Sequence variants of a minibinder against the DAGKc domain of K06A1.6

Target, the DAGKc domain of the putative diacylglycerol kinase K06A1.6 from Caenorhabditis elegans: GPSQPLLVFVNPKSGGNKGSKALHTLCWLLNPRQVFDITSLKGPKFGLEMFRKVVTQLRILVCGGDGTVGWVLSTLDNLNWPAYPPMAIMPLGTGNDLARCMGWGGVFSDEPISQLMQAILHETIVTHLDRWRIDVEP

Starting minibinder, 65 residues: PRRIRITVDRIRMLARSNPRYVPTEAEQDRKTAATREFLIRELARRLKRATGADYEPEVRVRRIR

Computed backbone of the complex, before any changes:
Amino acid sequence: GPSQPLLVFVNPKSGGNKGSKALHTLCWLLNPRQVFDITSLKGPKFGLEMFRKVVTQLRILVCGGDGTVGWVLSTLDNLNWPAYPPMAIMPLGTGNDLARCMGWGGVFSDEPISQLMQAILHETIVTHLDRWRIDVEP
Amino acid sequence: PRRIRITVDRIRMLARSNPRYVPTEAEQDRKTAATREFLIRELARRLKRATGADYEPEVRVRRIR
Repeated sequence: GPSQPLLVFVNPKSGGNKGSKALHTLCWLLNPRQVFDITSLKGPKFGLEMFRKVVTQLRILVCGGDGTVGWVLSTLDNLNWPAYPPMAIMPLGTGNDLARCMGWGGVFSDEPISQLMQAILHETIVTHLDRWRIDVEP
Repeated sequence: PRRIRITVDRIRMLARSNPRYVPTEAEQDRKTAATREFLIRELARRLKRATGADYEPEVRVRRIR
């Protein structure tokens, strides 16, 4: 079937040295132009814009904790794209509730990153997450 | 009464394949709606206790293409 491009954001500060190691490994496994240090260039906007023309086919991998996923989502909120690409999570943070809920695990494991990449490419299903914004009148 | 505005956006995620842990879209919608209703009622009740004012919820549900 048609190729689905993968955009990867890594928080190298997540999990002590685990984020930096993940960034290095992913740059070896993938084209380095698809892997972004999320703390560079003031966040994920630059990487997202690089892939805007393929948004309907794009998949995102977020390597970090719940806050890193939140950063990508809030950036997407400001880009006015026709759709949000679905995202998978590599759990690197101290709290990984979203990764746990989506079946990626709640802690960083000894699973080789190459095996995780095979799962991201071939062993996923699309599901949904509801996001809530609550505004309370004073 | 004062207003509580709740906006719910649905986004797509990639779950790792595990049939036992992946709800259908319809199941997710029902669970989300029930949870939302409960939390809204609790928030309004707690706000009334804290401020003395009645709060009326307004819920908007948006879907992402």

In the starting model, the binder's long first strand paired backbone to backbone with target residues I125 to E137. Binder I11, M13 and L14 reached toward target Y84, P86, M87 and L129, while the binder's helix covered target W132, I134 and V136. All structures and outcomes were computed rather than measured, with each change judged from its predicted interface. Each mutant was made from, and compared with, the best design so far, called the reference.

1. The R12F mutant, modelled with the target, seemed a slightly stronger binder. This first-strand arginine had hydrogen-bonded to the backbone of target Y84. Phenylalanine gave up that bond, stayed against target P86 and V126, and added target H128. An aromatic ring could suit that fairly nonpolar patch, although new contacts also appeared elsewhere, including binder I40 with target W132. This mutant became the reference.

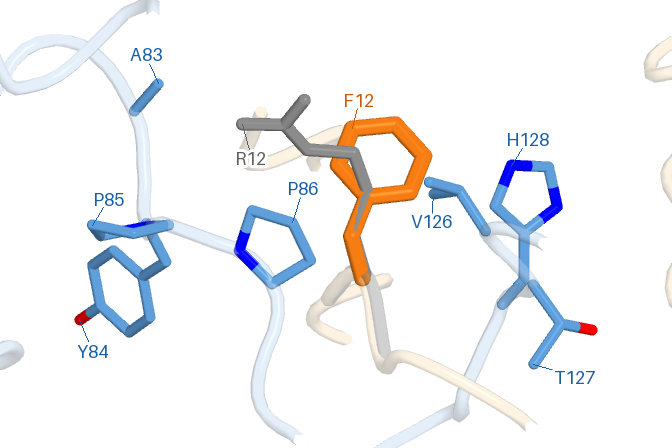
R12F near target Y84, P86, V126 and H128, with the old side chain gray, the new one orange and target residues blue. Only one of the repeated predictions is pictured each time, with dashes for its possible hydrogen bonds; a bond that most other predictions lack is treated as absent in the text.

2. R3K+R5V+R36F+I40W was expected to bind less tightly than the reference. Both strand replacements kept their backbone bonds, to target E137 and D135. In the helix, F36 still lay against target W132 but lacked the arginine's salt bridge to target D130, and the bulky W40 lost the contact that I40 had with target W132. The helix replacements looked the likelier cause, though neither was tested alone.

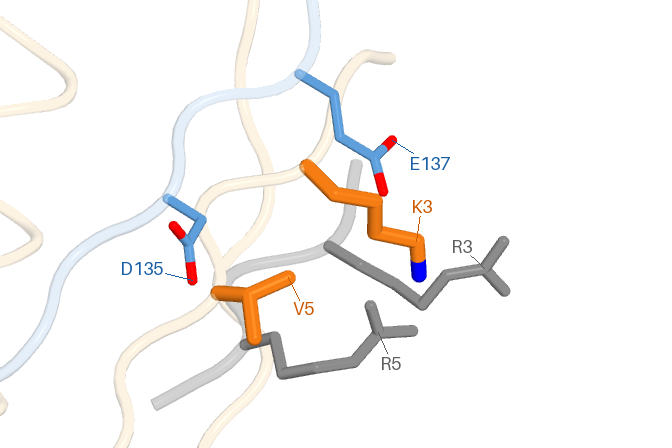
R3K and R5V beside target D135 and E137.

3. R5N+R10T+L14W+R16I greatly weakened predicted affinity. The binder could no longer be placed reliably, leaving only the old contacts to interpret. Along the strand, binder R5 had paired with target D135, R10 and R16 had formed salt bridges with target D130 and E111, and L14 had nestled among target R59, P86, M87, A88 and T124. Lost charges and crowding by tryptophan were both plausible causes.

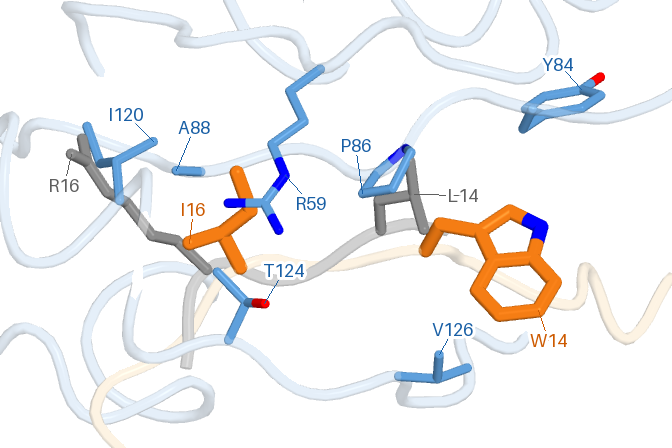
R16I and L14W near target R59, P86, A88 and T124, with the old binder laid onto the new pose.

4. With F12R+R65N in the sequence, computed affinity was higher. The restored arginine regained its hydrogen bond to the backbone of target Y84. At the binder's C terminus, N65 lost the backbone bond that R65 had made with target A83 and only grazed the surface. Since phenylalanine had been slightly favored at position 12 earlier, R65N or the combination may have been responsible, but the contacts did not show how. Both replacements were carried forward.

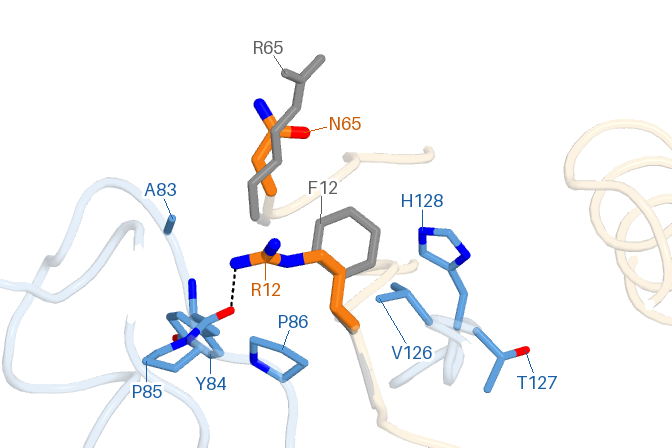
F12R and R65N with target A83, Y84, P86 and V126.

5. T32A was predicted to improve binding. In the reference this helix threonine only brushed target D130, and alanine did the same, so direct contacts explained little. Alanine favors helices more than β-branched threonine does, and may have steadied this part of the binder. The mutant became the reference.

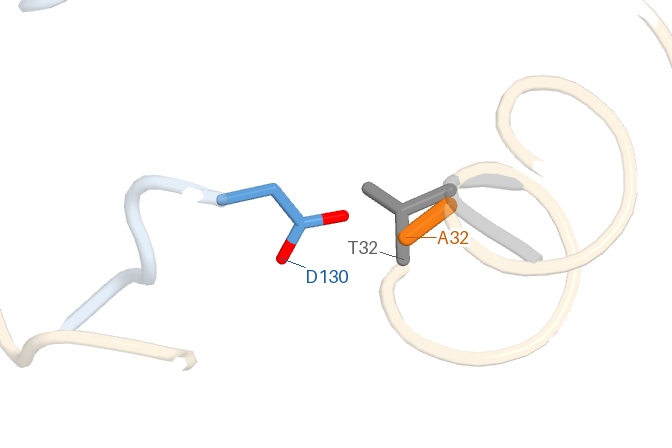
T32A next to target D130.

6. Versus the reference, R5K was predicted to be about as good a binder. Either residue paired with target D135 through the strand backbone, and lysine preserved the positive charge, so little changed chemically. The replacement was not kept at this step.

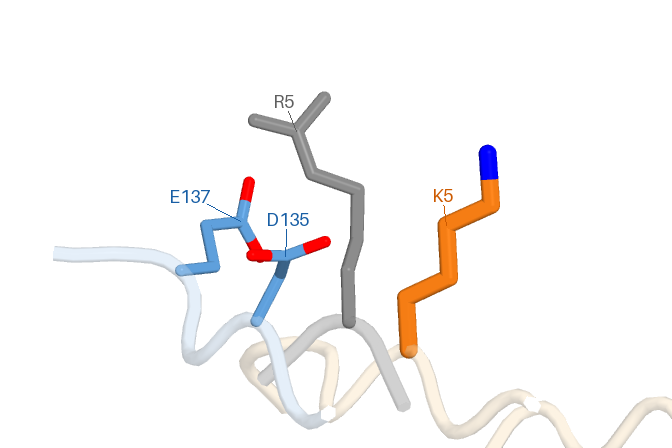
R5K alongside target D135 and E137.

7. The V8A mutant appeared a much weaker binder in the modelled complex. Valine had rested against target D130 and W132 from the middle of the strand, whereas alanine hardly reached target R131 and W132. Binder I6 also lost contact with target W132 and I134. As the only replacement, V8A suggested that valine's bulk supported the surrounding hydrophobic packing.

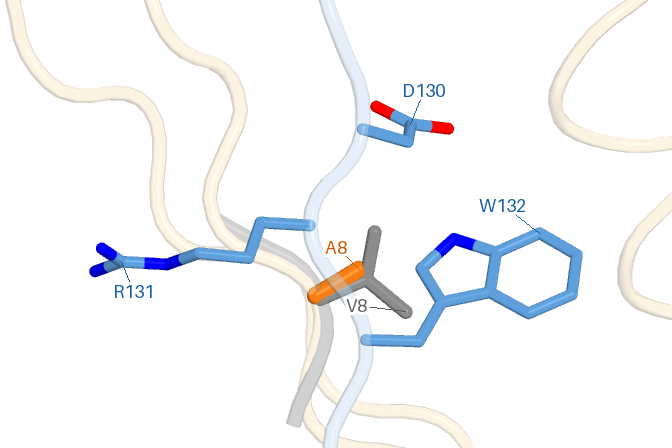
V8A with target D130, R131 and W132.

8. I4V+I6V was expected to bind much as the reference did. Each strand residue became one carbon smaller. V6 kept target W132 but lost target I134, while V4 settled against target V136, which I4 had only skimmed. Both remained nonpolar and β-branched, which may explain the tolerance. The reference stayed as it was.

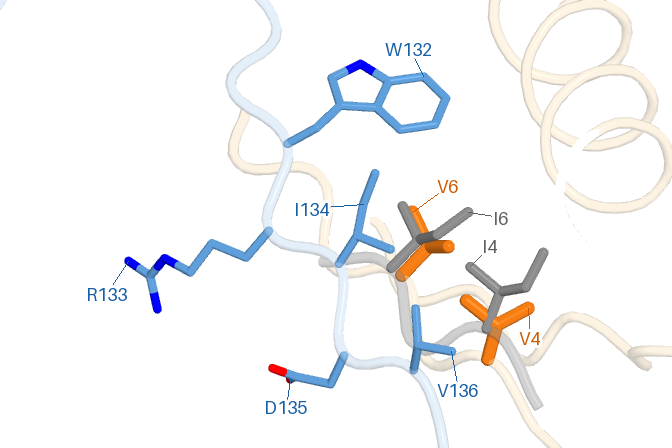
I4V and I6V along target W132, I134 and V136.

9. L14Y left predicted affinity essentially as it was. Tyrosine retained leucine's contacts, including the backbone pairing with target M87, and added a hydrogen bond to target R59 and contact with target V126. Meanwhile, binder R12 lost its bond to target Y84. The site apparently had room for a ring without rewarding it, and leucine stayed.

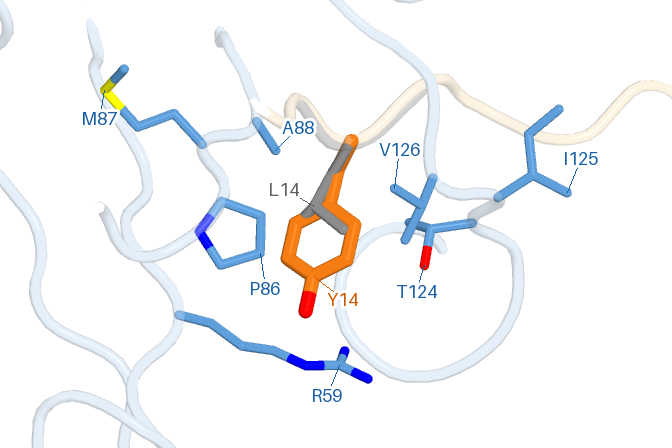
L14Y among target R59, P86, M87, A88, T124 and V126.

10. Once T7E+V8W+Q28L+R36Y was introduced, modelled affinity was far lower. On the strand, E7 gained a salt bridge to target R133 but sat near the like charge of target D135, and W8 touched the same residues as valine had. In the helix, L28 exchanged a hydrogen bond to target T127 for contact with target H128, and Y36 reduced the salt bridge with target D130 to a hydrogen bond. Binder L39 also left target W132, perhaps displaced by the new rings. No single replacement could be blamed.

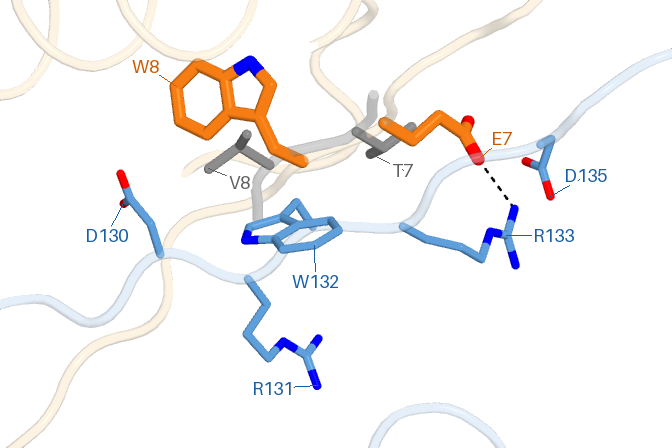
T7E and V8W near target D130, W132, R133 and D135.

11. R12L+L14H+R16V+R63N was predicted to impair binding severely. L12 lost the bond to target Y84, H14 lost contact with target R59 and W104, and V16 lost both the salt bridge to target E111 and the backbone pairing with target M102. On the second strand, N63 dropped a hydrogen bond to target H128. Together, the replacements seemed to loosen the far end of the first strand, and binder S17 also came unpaired from target E123.

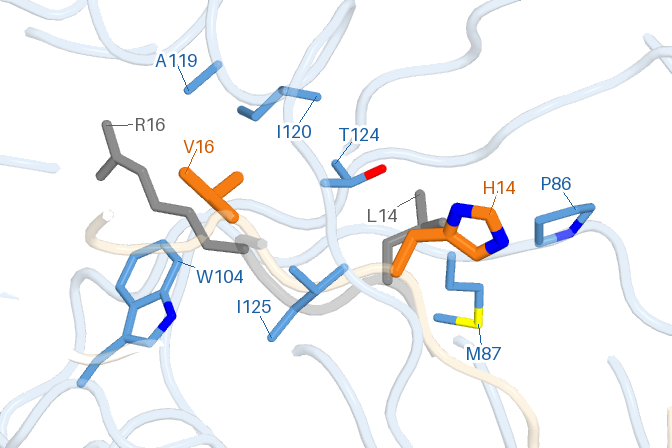
L14H and R16V with target P86, M87, W104, I120 and T124.

12. Against the reference, R12H+M13H+A15I+R16Y was computed to be by far the weaker binder. The strand slipped by two residues. H13 took the former place of binder I11 at target L73 and Y84, I15 took that of M13 at target M102 and L129, and Y16 occupied the old L14 site. H12 moved to target H128 and D130. The new side chains presumably fitted the original register poorly, though their effects could not be separated.

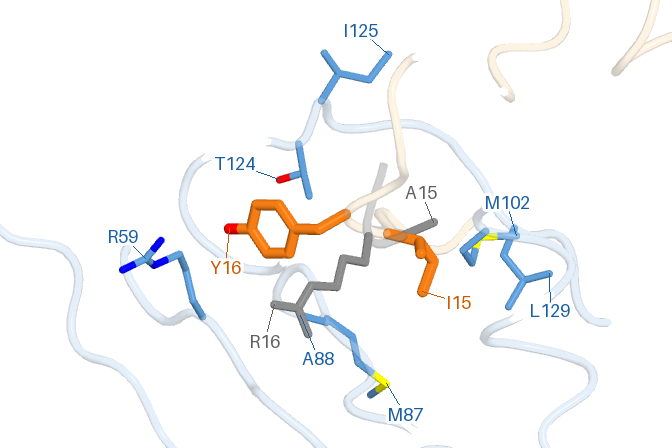
A15I and R16Y near target R59, M87, M102 and L129, with the old binder laid onto the new pose.

13. Modelled with the target, I6F+R63N seemed no different as a binder. Phenylalanine covered target W132 and I134 as isoleucine had, consistent with a patch that accepts several hydrophobic shapes. N63 again lost the hydrogen bond to target H128, while binder R10 gained one there and gave up its salt bridge to target D130. Neither replacement was kept.

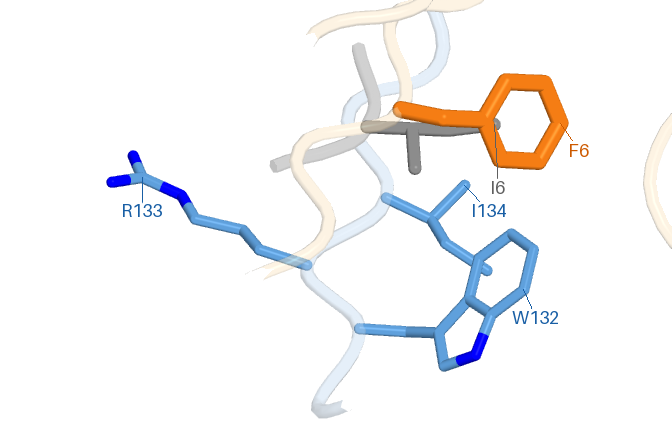
I6F against target W132, R133 and I134.

14. R2I+V8T+D9K+A15Y was expected to bind far less tightly than the reference. No dependable binding geometry emerged, so any explanation was tentative. Binder R2 had touched target P138. Further along the strand, T8 put a hydroxyl where valine had met target W132, K9 brought positive charge opposite target R131, and Y15 needed much more room than alanine had occupied against target M102 and T127.

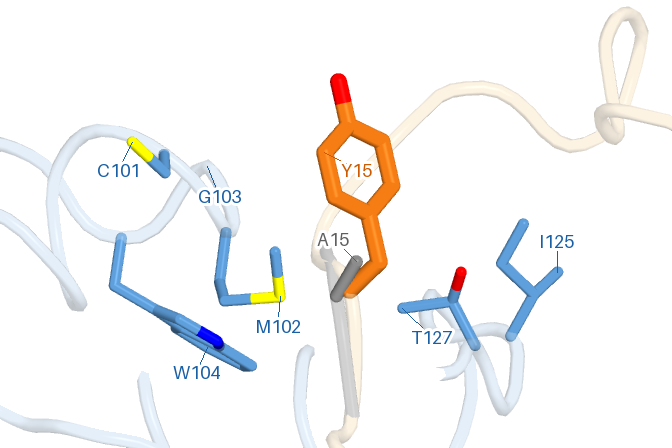
A15Y near target M102, W104, I125 and T127.

15. R5K+S17A+P23L+F38R improved predicted affinity. In the loop after the strand, A17 kept the backbone pairing with target E123 and traded serine's additional hydrogen bond for packing against that residue. K5, neutral when tried alone, still paired with target D135. Neither loop position 23 nor helix position 38 had a lasting target contact before or after, so any effect there was presumably indirect. The source of the gain remained unresolved, and all four entered the reference.

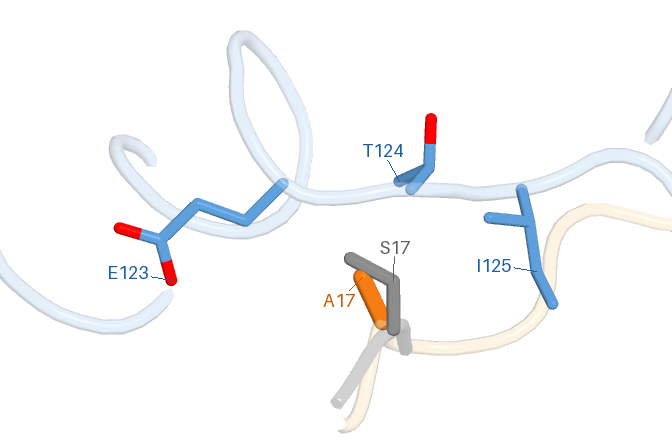
S17A beside target E123, T124 and I125.

16. With I40V in place, computed affinity was lower. The shorter helix residue still touched target W132, perhaps less snugly. Elsewhere, binder R10 lost its salt bridge to target D130 and I11 lost contact with target Y84, but other contacts formed, so the reason was unclear.

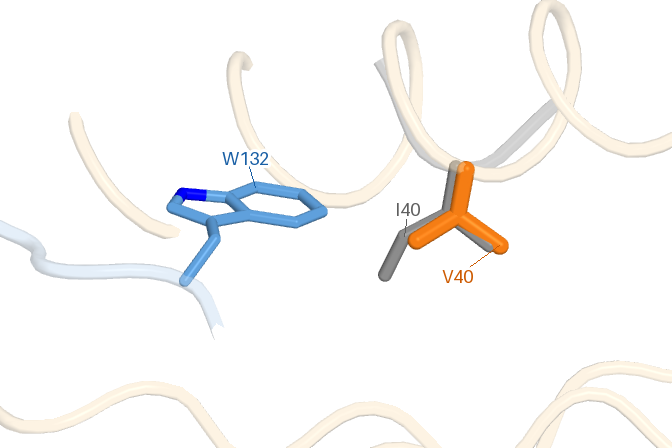
I40V next to target W132.

17. Versus the reference, P1V+V22A+R30E+I40V was predicted to be an equally good binder. Position 1 still only grazed target E137, loop position 22 and helix position 30 made no consistent contact, and V40 stayed against target W132. The other replacements may have offset the cost of I40V, although the contacts did not reveal how. None was carried forward.

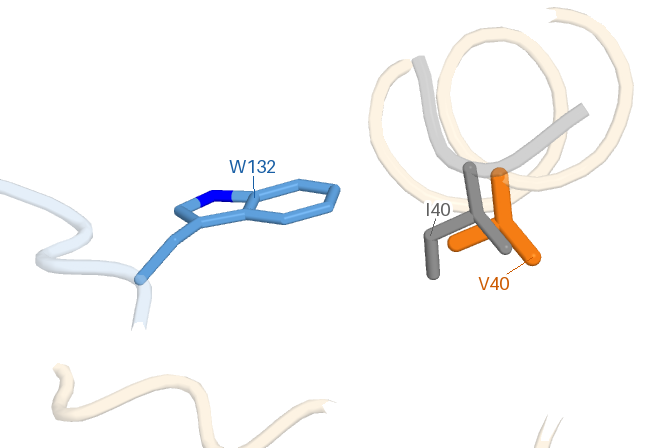
I40V, within the combined mutant, beside target W132.

18. The modelled R10S mutant seemed to bind about as well as the reference. Serine gave up this strand position's salt bridge to target D130 and most of its contact with target H128. Binder R3 gained a salt bridge to target E137, which may have compensated, or the original bridge may have contributed little. Arginine was retained.

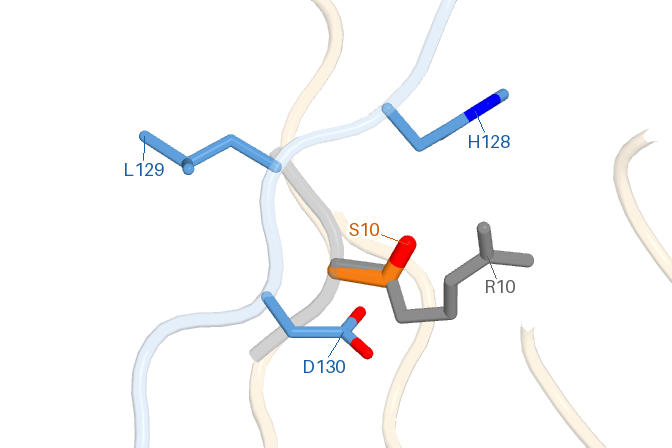
R10S with target H128, L129 and D130.

The best design overall was mutant 15, which differed from the start by R5K+S17A+P23L+T32A+F38R+R65N. It was predicted to bind far better than the start, with a confidently modelled interface.

Final sequence: PRRIKITVDRIRMLARANPRYVLTEAEQDRKAAATRERLIRELARRLKRATGADYEPEVRVRRIN

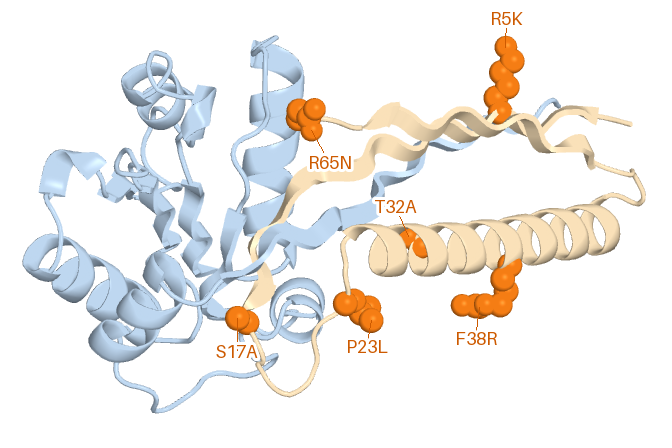
The final complex, with the target pale blue, the binder pale orange and side chains that differ from the start as orange spheres.

For this target, the predictions favored a long binder strand paired in register with target E123 to E137. Its central side chains were a medium-sized hydrophobe at binder position 8, where only valine fared well, nonpolar I11 and M13, and leucine or tyrosine at 14. The best designs also kept a small A15 against target M102 and a positive R16 near target E111, though those positions were changed only in groups. On the binder helix, the models preferred alanine at 32, with R36 by target D130 and I40 on target W132. Binder position 6 accepted several hydrophobic residues, position 5 arginine or lysine, and position 10 even serine.

The predictions argued against shrinking binder V8, trimming I40 on its own, crowding several aromatic rings around target W132, or replacing much of binder positions 12 to 16 at once.